# Editing a minibinder against a PTS transporter IIA subunit

Target, PTS system transporter subunit IIA from Lactobacillaceae (possibly a single domain of it): MNNVANFVDVVTAFDIDADSKEEAIKAVITKLDAAGKLLDKEKFQADVFAREAELPTYIGFGFGLPHSQSDYVKDATIGIGKLTHPVEWNDGKKADFIFLIAVPYGGKENTHLKILANLSRLLMHDDFRDKLRSTSETEVRDLLMASQNPHRSE

Starting design, a 67-residue minibinder: SEEKIDEFFDKVEDLSEHNMISFLKRVFELVEEGGLSPEQLVEEVEKILEEFKAEERRESAREAAEQ

Co-folded model of the target and the binder:
Amino acid sequence: MNNVANFVDVVTAFDIDADSKEEAIKAVITKLDAAGKLLDKEKFQADVFAREAELPTYIGFGFGLPHSQSDYVKDATIGIGKLTHPVEWNDGKKADFIFLIAVPYGGKENTHLKILANLSRLLMHDDFRDKLRSTSETEVRDLLMASQNPHRSE
Amino acid sequence: SEEKIDEFFDKVEDLSEHNMISFLKRVFELVEEGGLSPEQLVEEVEKILEEFKAEERRESAREAAEQ
Repeated sequence: MNNVANFVDVVTAFDIDADSKEEAIKAVITKLDAAGKLLDKEKFQADVFAREAELPTYIGFGFGLPHSQSDYVKDATIGIGKLTHPVEWNDGKKADFIFLIAVPYGGKENTHLKILANLSRLLMHDDFRDKLRSTSETEVRDLLMASQNPHRSE
Repeated sequence: SEEKIDEFFDKVEDLSEHNMISFLKRVFELVEEGGLSPEQLVEEVEKILEEFKAEERRESAREAAEQ
């Protein structure tokens, strides 16, 4: 399967064994960097942590949505992190599944907000969450790639 | 009713990032807690969206007044 040029790419990081939110986020960022999606891993990481500190991104159902629009992102990408055990996100809320959204400047305006809204719409539905949590690392990438453009078939 | 809630997600793209995240957290909390009828959920989500739209307008007005 090819990446379609008008889709946001997906990188996966399953089996993350982290003891904290920060370790979990770093693990996903490391996979984004290894996939060639970042211009500067450490500076992008700082951007994500700064944004997370402004308003922690736990939204419910065990999901965290760390994100940044950043000068240090090469290609718009979603990093899907799945943890081996839940970690504290904020105020006693624990996450074991992460959608890290990395978006460069210079694309269409508000691209990261569109990605956040679209992911959140999907995550509100029980059947989507159940499928997401039962899907293998390889299949979850395909699931997310397909969900971004329902008019496209592969 | 799920279709109506999905429509509100199309309208959140006009909010600032901070207000969008705040909206999402509040809506997901309602959904996770349960106990609302579909009509009640739509009403609460609409109220939350309008609350954040009003907050956005106040922020814009405050910034204009400081010039």

The site combined a target helix running through Leu113, Ser120, Arg121 and Met124, a loop from Leu55 to Phe61, and a polar patch around Arg51 and His67. The binder's first helix lay along the target helix, while its second reached all three regions. All structures and binding effects here were computed, and would need confirming by experiment.

Each variant was made from the current lead, the best design up to that point, and compared with it.

## 1. E17H/K25M

In the binder's second helix, Glu17 formed a salt bridge with target Arg51 and hydrogen bonds to His67 and His112. Binder Lys25 bonded to the target backbone at Pro56 and Tyr58. With E17H/K25M applied, predicted binding was reduced, and the starting design remained the lead.

His17 bonded to target Arg51 and His67 but lacked the salt bridge, and Met25 only touched target Leu55. Losing either the charge pair or the backbone bonds could have been responsible.

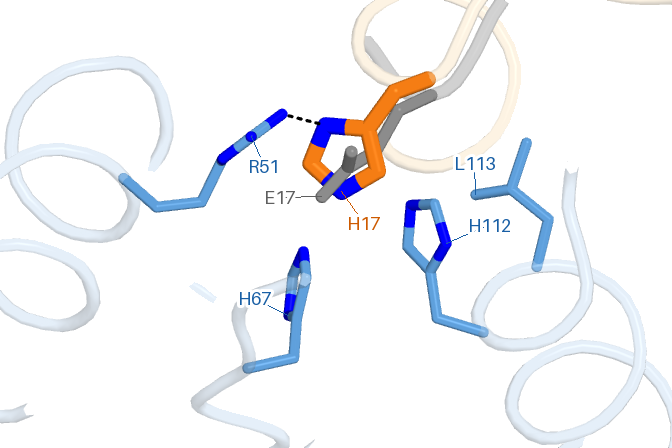
E17H beside target Arg51, His67, His112 and Leu113, with the old side chain in gray, the new one in orange and target residues in blue. Throughout, dashed lines are the polar contacts of just the one model drawn; the text counts only contacts that most of the models share.

## 2. F28L/E32D

Binder Phe28 sat among target Ile59, Phe61, Ser120, Leu123 and Met124, and binder Glu32 bonded to the backbone of Phe61. The F28L/E32D variant was expected to bind far less tightly than the current lead and was dropped.

It could not be placed reliably on the target, so its contacts were unknown. Leucine may have underfilled the hydrophobic pocket, or the shorter aspartate may have fallen short of the backbone.

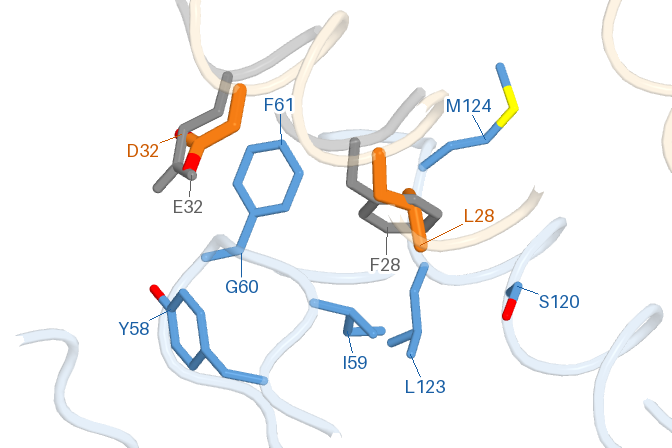
F28L/E32D, shown with target Ile59, Gly60, Phe61, Leu123 and Met124.

## 3. F9I/E32Q

Phe9, in the binder's first helix, rested on target Ser120, Arg121 and Met124, while binder Glu32 lay against Gly60 and Phe61. The binder was altered by F9I/E32Q. Its modelled grip stayed about as it was, and the lead did not change.

Ile9 still met target Arg121 and Met124, and Gln32 kept the backbone bond to Phe61. This suggested that neither the ring at position 9 nor the charge at position 32 was essential.

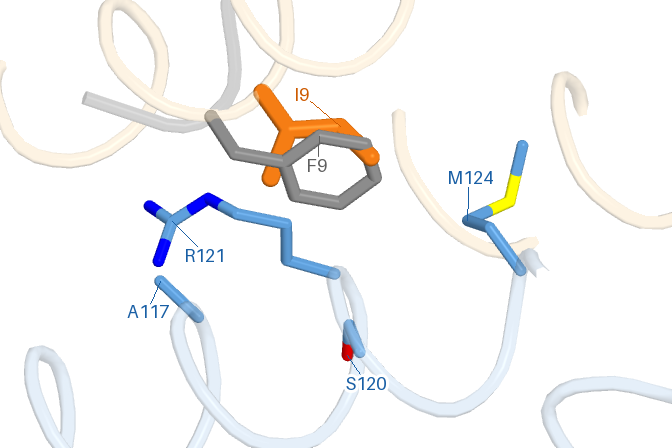
F9I against target Ala117, Ser120, Arg121 and Met124.

## 4. L15A/E17H

Leu15, in the loop between the binder's first two helices, only grazed target Leu113, whereas binder Glu17 paired with Arg51. Taken together, L15A/E17H appeared to disfavor predicted binding strongly, and neither edit was kept.

His17 bonded to target Glu54 and His67, again without a salt bridge, and binder Met20 and Ile21 lost touch with target Leu116. The missing charge probably mattered, though trimming Leu15 may also have unsettled the loop.

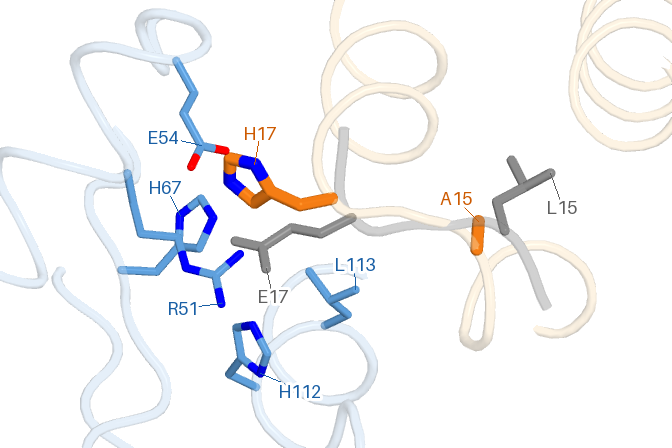
L15A/E17H near target Arg51, Glu54, His67 and Leu113.

## 5. E2R/E13A

Both glutamates belonged to the binder's first helix, Glu2 touching target His125 and Glu13 touching target Lys114. With E2R/E13A applied, binding was predicted to be enhanced, and this variant became the current lead.

Arg2 stayed on target His125 and added a salt bridge to Asp127, while Ala13 still met Lys114. Replacing an acid with a base near a target aspartate was a plausible source of the gain, although the two edits were not tried separately.

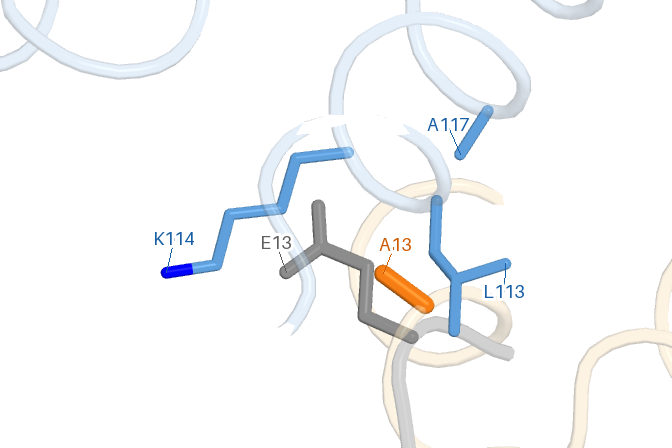
E13A beside target Leu113, Lys114 and Ala117.

## 6. F9I/E17D

In the new lead, binder Phe9 still covered target Ser120, Arg121 and Met124, and binder Glu17 engaged Arg51, His67 and Leu113. The F9I/E17D variant was expected to bind about as well as the current lead, which was retained.

Ile9 exchanged target Ser120 for Ala117, and Asp17 preserved the Arg51 salt bridge. Both seemed to be adequate substitutes. New polar links, from binder Asp10 to target Arg121 and from binder His18 to target Glu54, brought no net benefit.

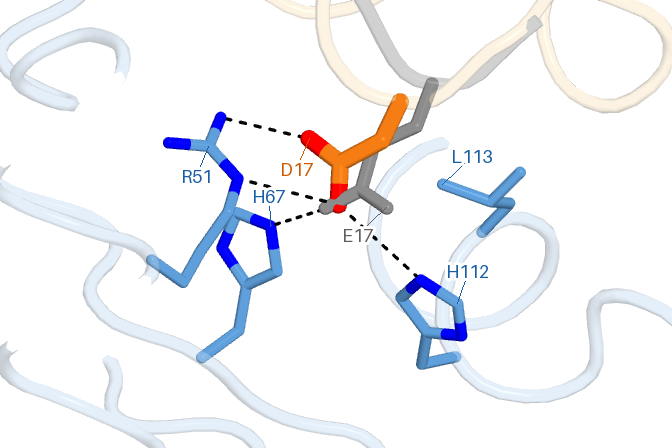
E17D among target Arg51, His67, His112 and Leu113.

## 7. A13Y/F28H

Binder Ala13 touched target Lys114, and binder Phe28 filled the pocket between the target's loop and helix. After A13Y/F28H, the computed grip was greatly loosened, and the variant was set aside.

Tyr13 reached target Ala117 as well as Lys114. His28 formed hydrogen bonds with target Ile59 and Ser120 but lost Phe61. Those bonds probably could not repay the cost of burying a polar ring among hydrophobic side chains, and the bulk of Tyr13 may have contributed.

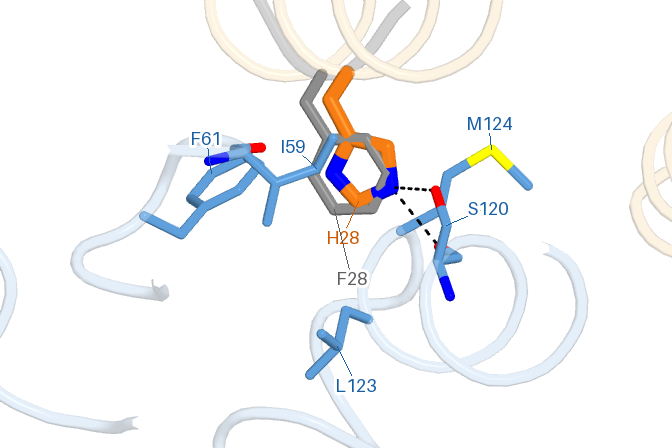
F28H among target Ile59, Phe61, Ser120, Leu123 and Met124.

## 8. D6E/A13L

On the binder's first helix, Asp6 made a salt bridge with target Arg121 and a hydrogen bond to His125, while Ala13 lay by target Lys114. As a pair, D6E/A13L appeared to disfavor modelled binding and was not carried forward.

Glu6 kept the hydrogen bond but not the salt bridge, and binder Arg2 lost its pairing with target Asp127. Leu13 gained target Leu113, and binder Asp10 took up Arg121. The larger side chains may have shifted the helix into a less favorable arrangement of charges.

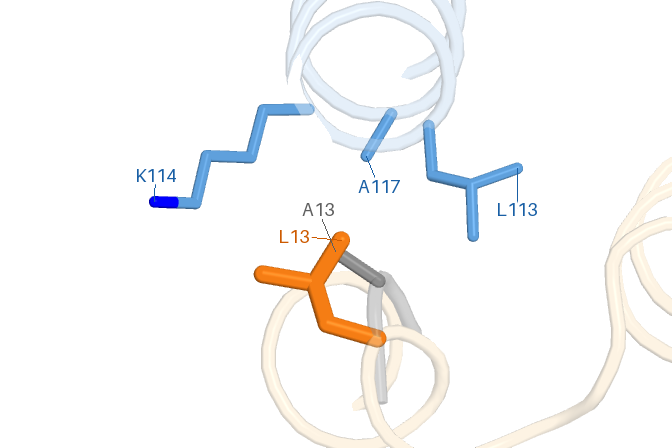
A13L next to target Leu113, Lys114 and Ala117.

## 9. I21E/F28R

Binder Ile21 leaned on target Leu55, and binder Phe28 occupied the pocket lined by Ile59, Phe61, Leu123 and Met124. With I21E/F28R applied, predicted binding was sharply reduced, so the lead stood.

No dependable bound arrangement emerged. Both edits put charges where the target offered mostly hydrocarbon, and stripping water from them would likely have been costly.

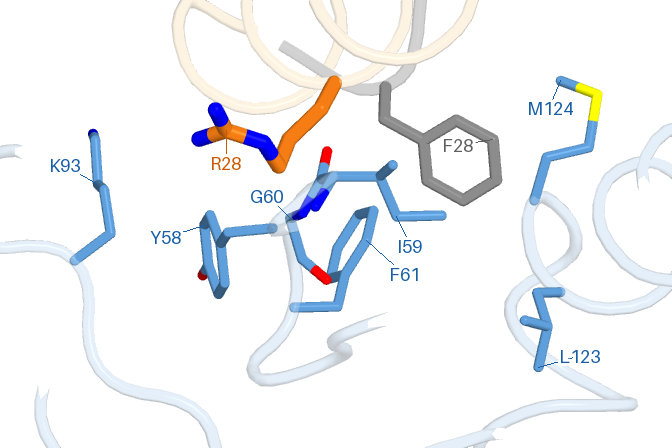
F28R, with the variant overlaid on the earlier design's pose, near target Ile59, Phe61, Lys93 and Met124.

## 10. E17D/V31R

Binder Glu17 paired with target Arg51, and Val31, toward the other end of the same helix, touched only target Phe61. The E17D/V31R variant was expected to bind more tightly than the current lead, and replaced it.

Arg31 kept target Phe61 and added a salt bridge to Asp126 and a hydrogen bond to the Met124 backbone. Asp17 held Arg51 and His67, and binder His18 again bonded to target Glu54. Since E17D had earlier been part of a neutral pair, Arg31 seemed the likelier contributor, but no variant isolated it.

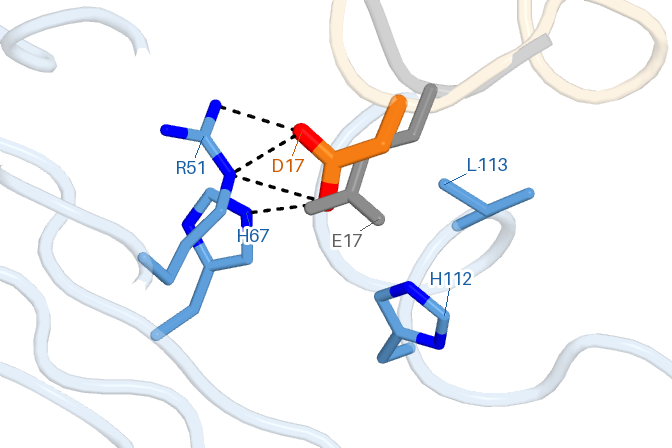
E17D facing target Arg51, His67, His112 and Leu113.

## 11. F9L/L15A

Binder Phe9 lay across target Ser120, Arg121 and Met124, while binder Leu15 made only glancing contact with Leu113. The binder was altered by F9L/L15A. Its predicted grip became much looser, and both edits were discarded.

Leu9 lost target Ser120, and binder Val12 and Leu24 came away from target Ala117 and Ile59, respectively. These modest changes did not explain so large a drop. Both variants containing L15A had fared badly, hinting that Leu15 supported the binder's own shape.

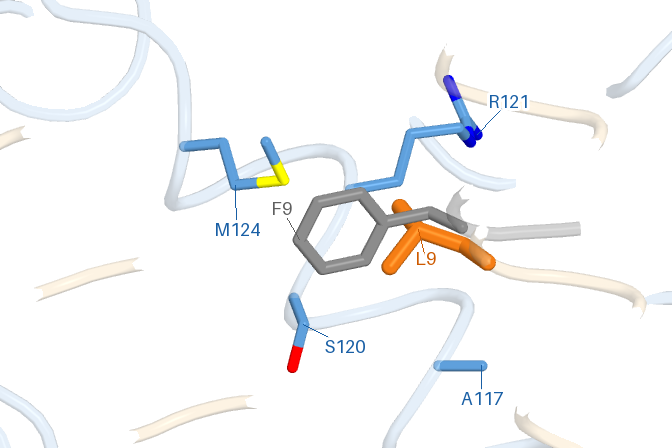
F9L against target Ala117, Ser120, Arg121 and Met124.

## 12. D10I/M20L

Binder Asp10 had no lasting contact with the target, whereas Met20, in the second helix, lay on target Leu113, Leu116 and Ala117. Taken together, D10I/M20L appeared neutral for computed binding, leaving the lead in place.

Ile10 likewise found no steady partner, and Leu20 kept both target leucines while losing Ala117. This patch seemed to accept either of these similarly sized hydrophobic side chains.

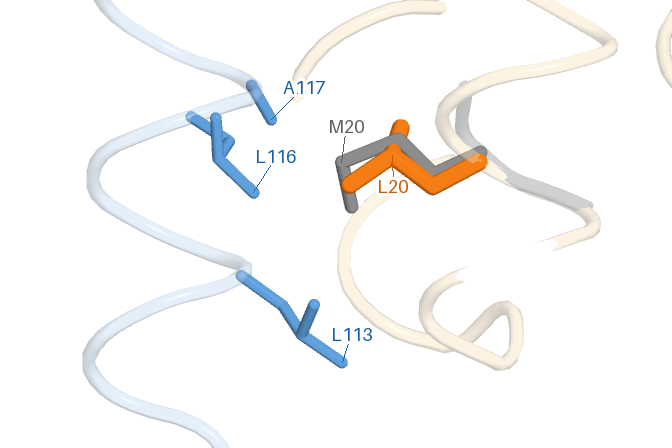
M20L beside target Leu113, Leu116 and Ala117.

## 13. I21M/K25R

Binder Ile21 touched target Leu55 and His67, and binder Lys25 bonded to the backbone of Pro56 and Tyr58. With I21M/K25R applied, binding was predicted to be roughly maintained, and the lead was unchanged.

Met21 met target Thr57 and His67, while Arg25 only skimmed the target and made neither backbone bond. Either those bonds were worth little or the methionine made up for them.

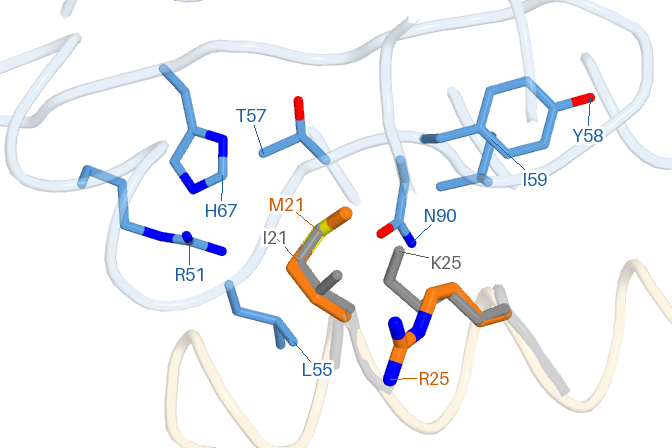
I21M/K25R near target Leu55, Thr57, Tyr58, His67 and Asn90.

## 14. F9D/F28T

Binder Phe9 and Phe28 both pressed on target Ser120 and Met124, one from each helix. The F9D/F28T variant was expected to bind far more weakly than the current lead and was rejected.

Asp9 formed a salt bridge with target Arg121 but left Met124, and Thr28 bonded to the Ile59 backbone but left Ser120 and Leu123. Binder Arg2 also lost target His125 and Asp127. Small polar residues apparently could not replace the hydrophobic surface the rings had buried.

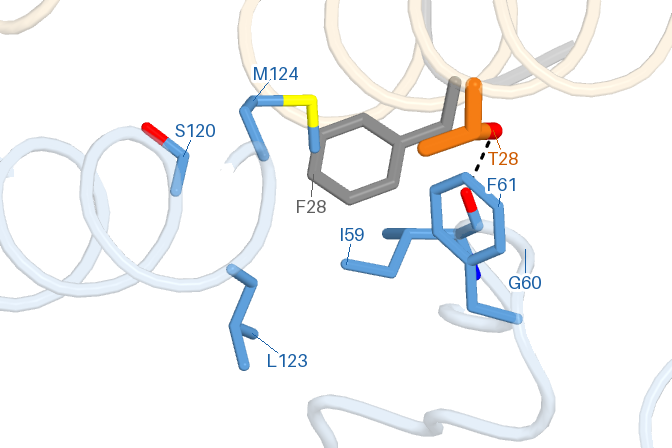
F28T among target Ile59, Gly60, Phe61, Leu123 and Met124.

## 15. K25Q/F28W

Binder Lys25 touched target Leu55 and bonded to the loop backbone, while binder Phe28 spanned from that loop to Ser120, Leu123 and Met124. After K25Q/F28W, the modelled grip was greatly weakened, and the lead was kept.

Gln25 retained both backbone bonds but lost target Leu55. Trp28 reached target Gly60 and Phe63 and gave up Ser120. The larger ring may have fitted the pocket poorly despite its new neighbors, though a cost from Gln25 could not be excluded.

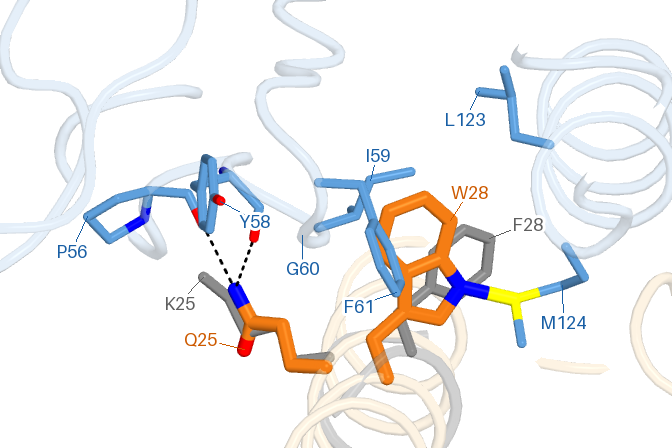
K25Q/F28W with target Pro56, Tyr58, Ile59, Phe61 and Met124.

## 16. F9L/F28L

Binder Phe9 covered target Ser120, Arg121 and Met124, and binder Phe28 linked that helix to Ile59 and Phe61. In combination, F9L/F28L appeared to disfavor predicted binding heavily and was not adopted.

Leu9 moved toward target Ala117 and Asn118, and Leu28 touched only Ile59 and Phe61. Neither reached Ser120 or Met124, suggesting that hydrophobic character alone was insufficient without a matching size and shape.

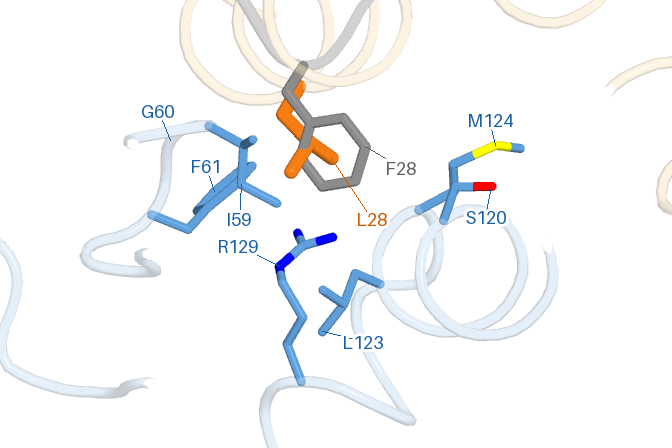
F28L near target Ile59, Phe61, Ser120, Leu123 and Met124.

## The final design and what the target favored

The best design overall was variant 10, which carried E2R/E13A/E17D/V31R and was predicted to bind far better than the start.

Final sequence: SREKIDEFFDKVADLSDHNMISFLKRVFELREEGGLSPEQLVEEVEKILEEFKAEERRESAREAAEQ

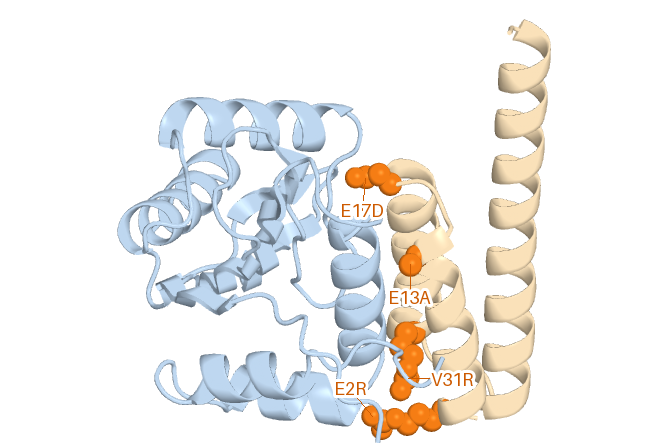
The final complex, with the target in pale blue, the binder in pale orange and side chains that differ from the start as orange spheres.

The predictions favored a hydrophobic center with matched charges around it. At that center they preferred phenylalanine at binder position 28, between target Ile59, Phe61, Leu123 and Met124. Every variant that replaced it fared far worse, although each carried a second edit. Binder position 9 accepted phenylalanine or isoleucine, position 20 methionine or leucine, and position 21 isoleucine or methionine. Leucine and aspartate at position 9 appeared only in much poorer variants, alongside other suspect edits.

Around the rim, the predictions favored an acid at binder position 17 facing target Arg51, and arginines at positions 2 and 31 facing target Asp127 and Asp126, respectively. Glutamate or glutamine served at position 32 for bonding to the target's Phe61 backbone, and lysine or arginine was tolerated at position 25. With the same caution about paired edits, the predictions argued against polar or charged residues in the hydrophobic center, histidine at position 17, larger side chains at positions 6 and 13, and trimming the binder's loop residue Leu15.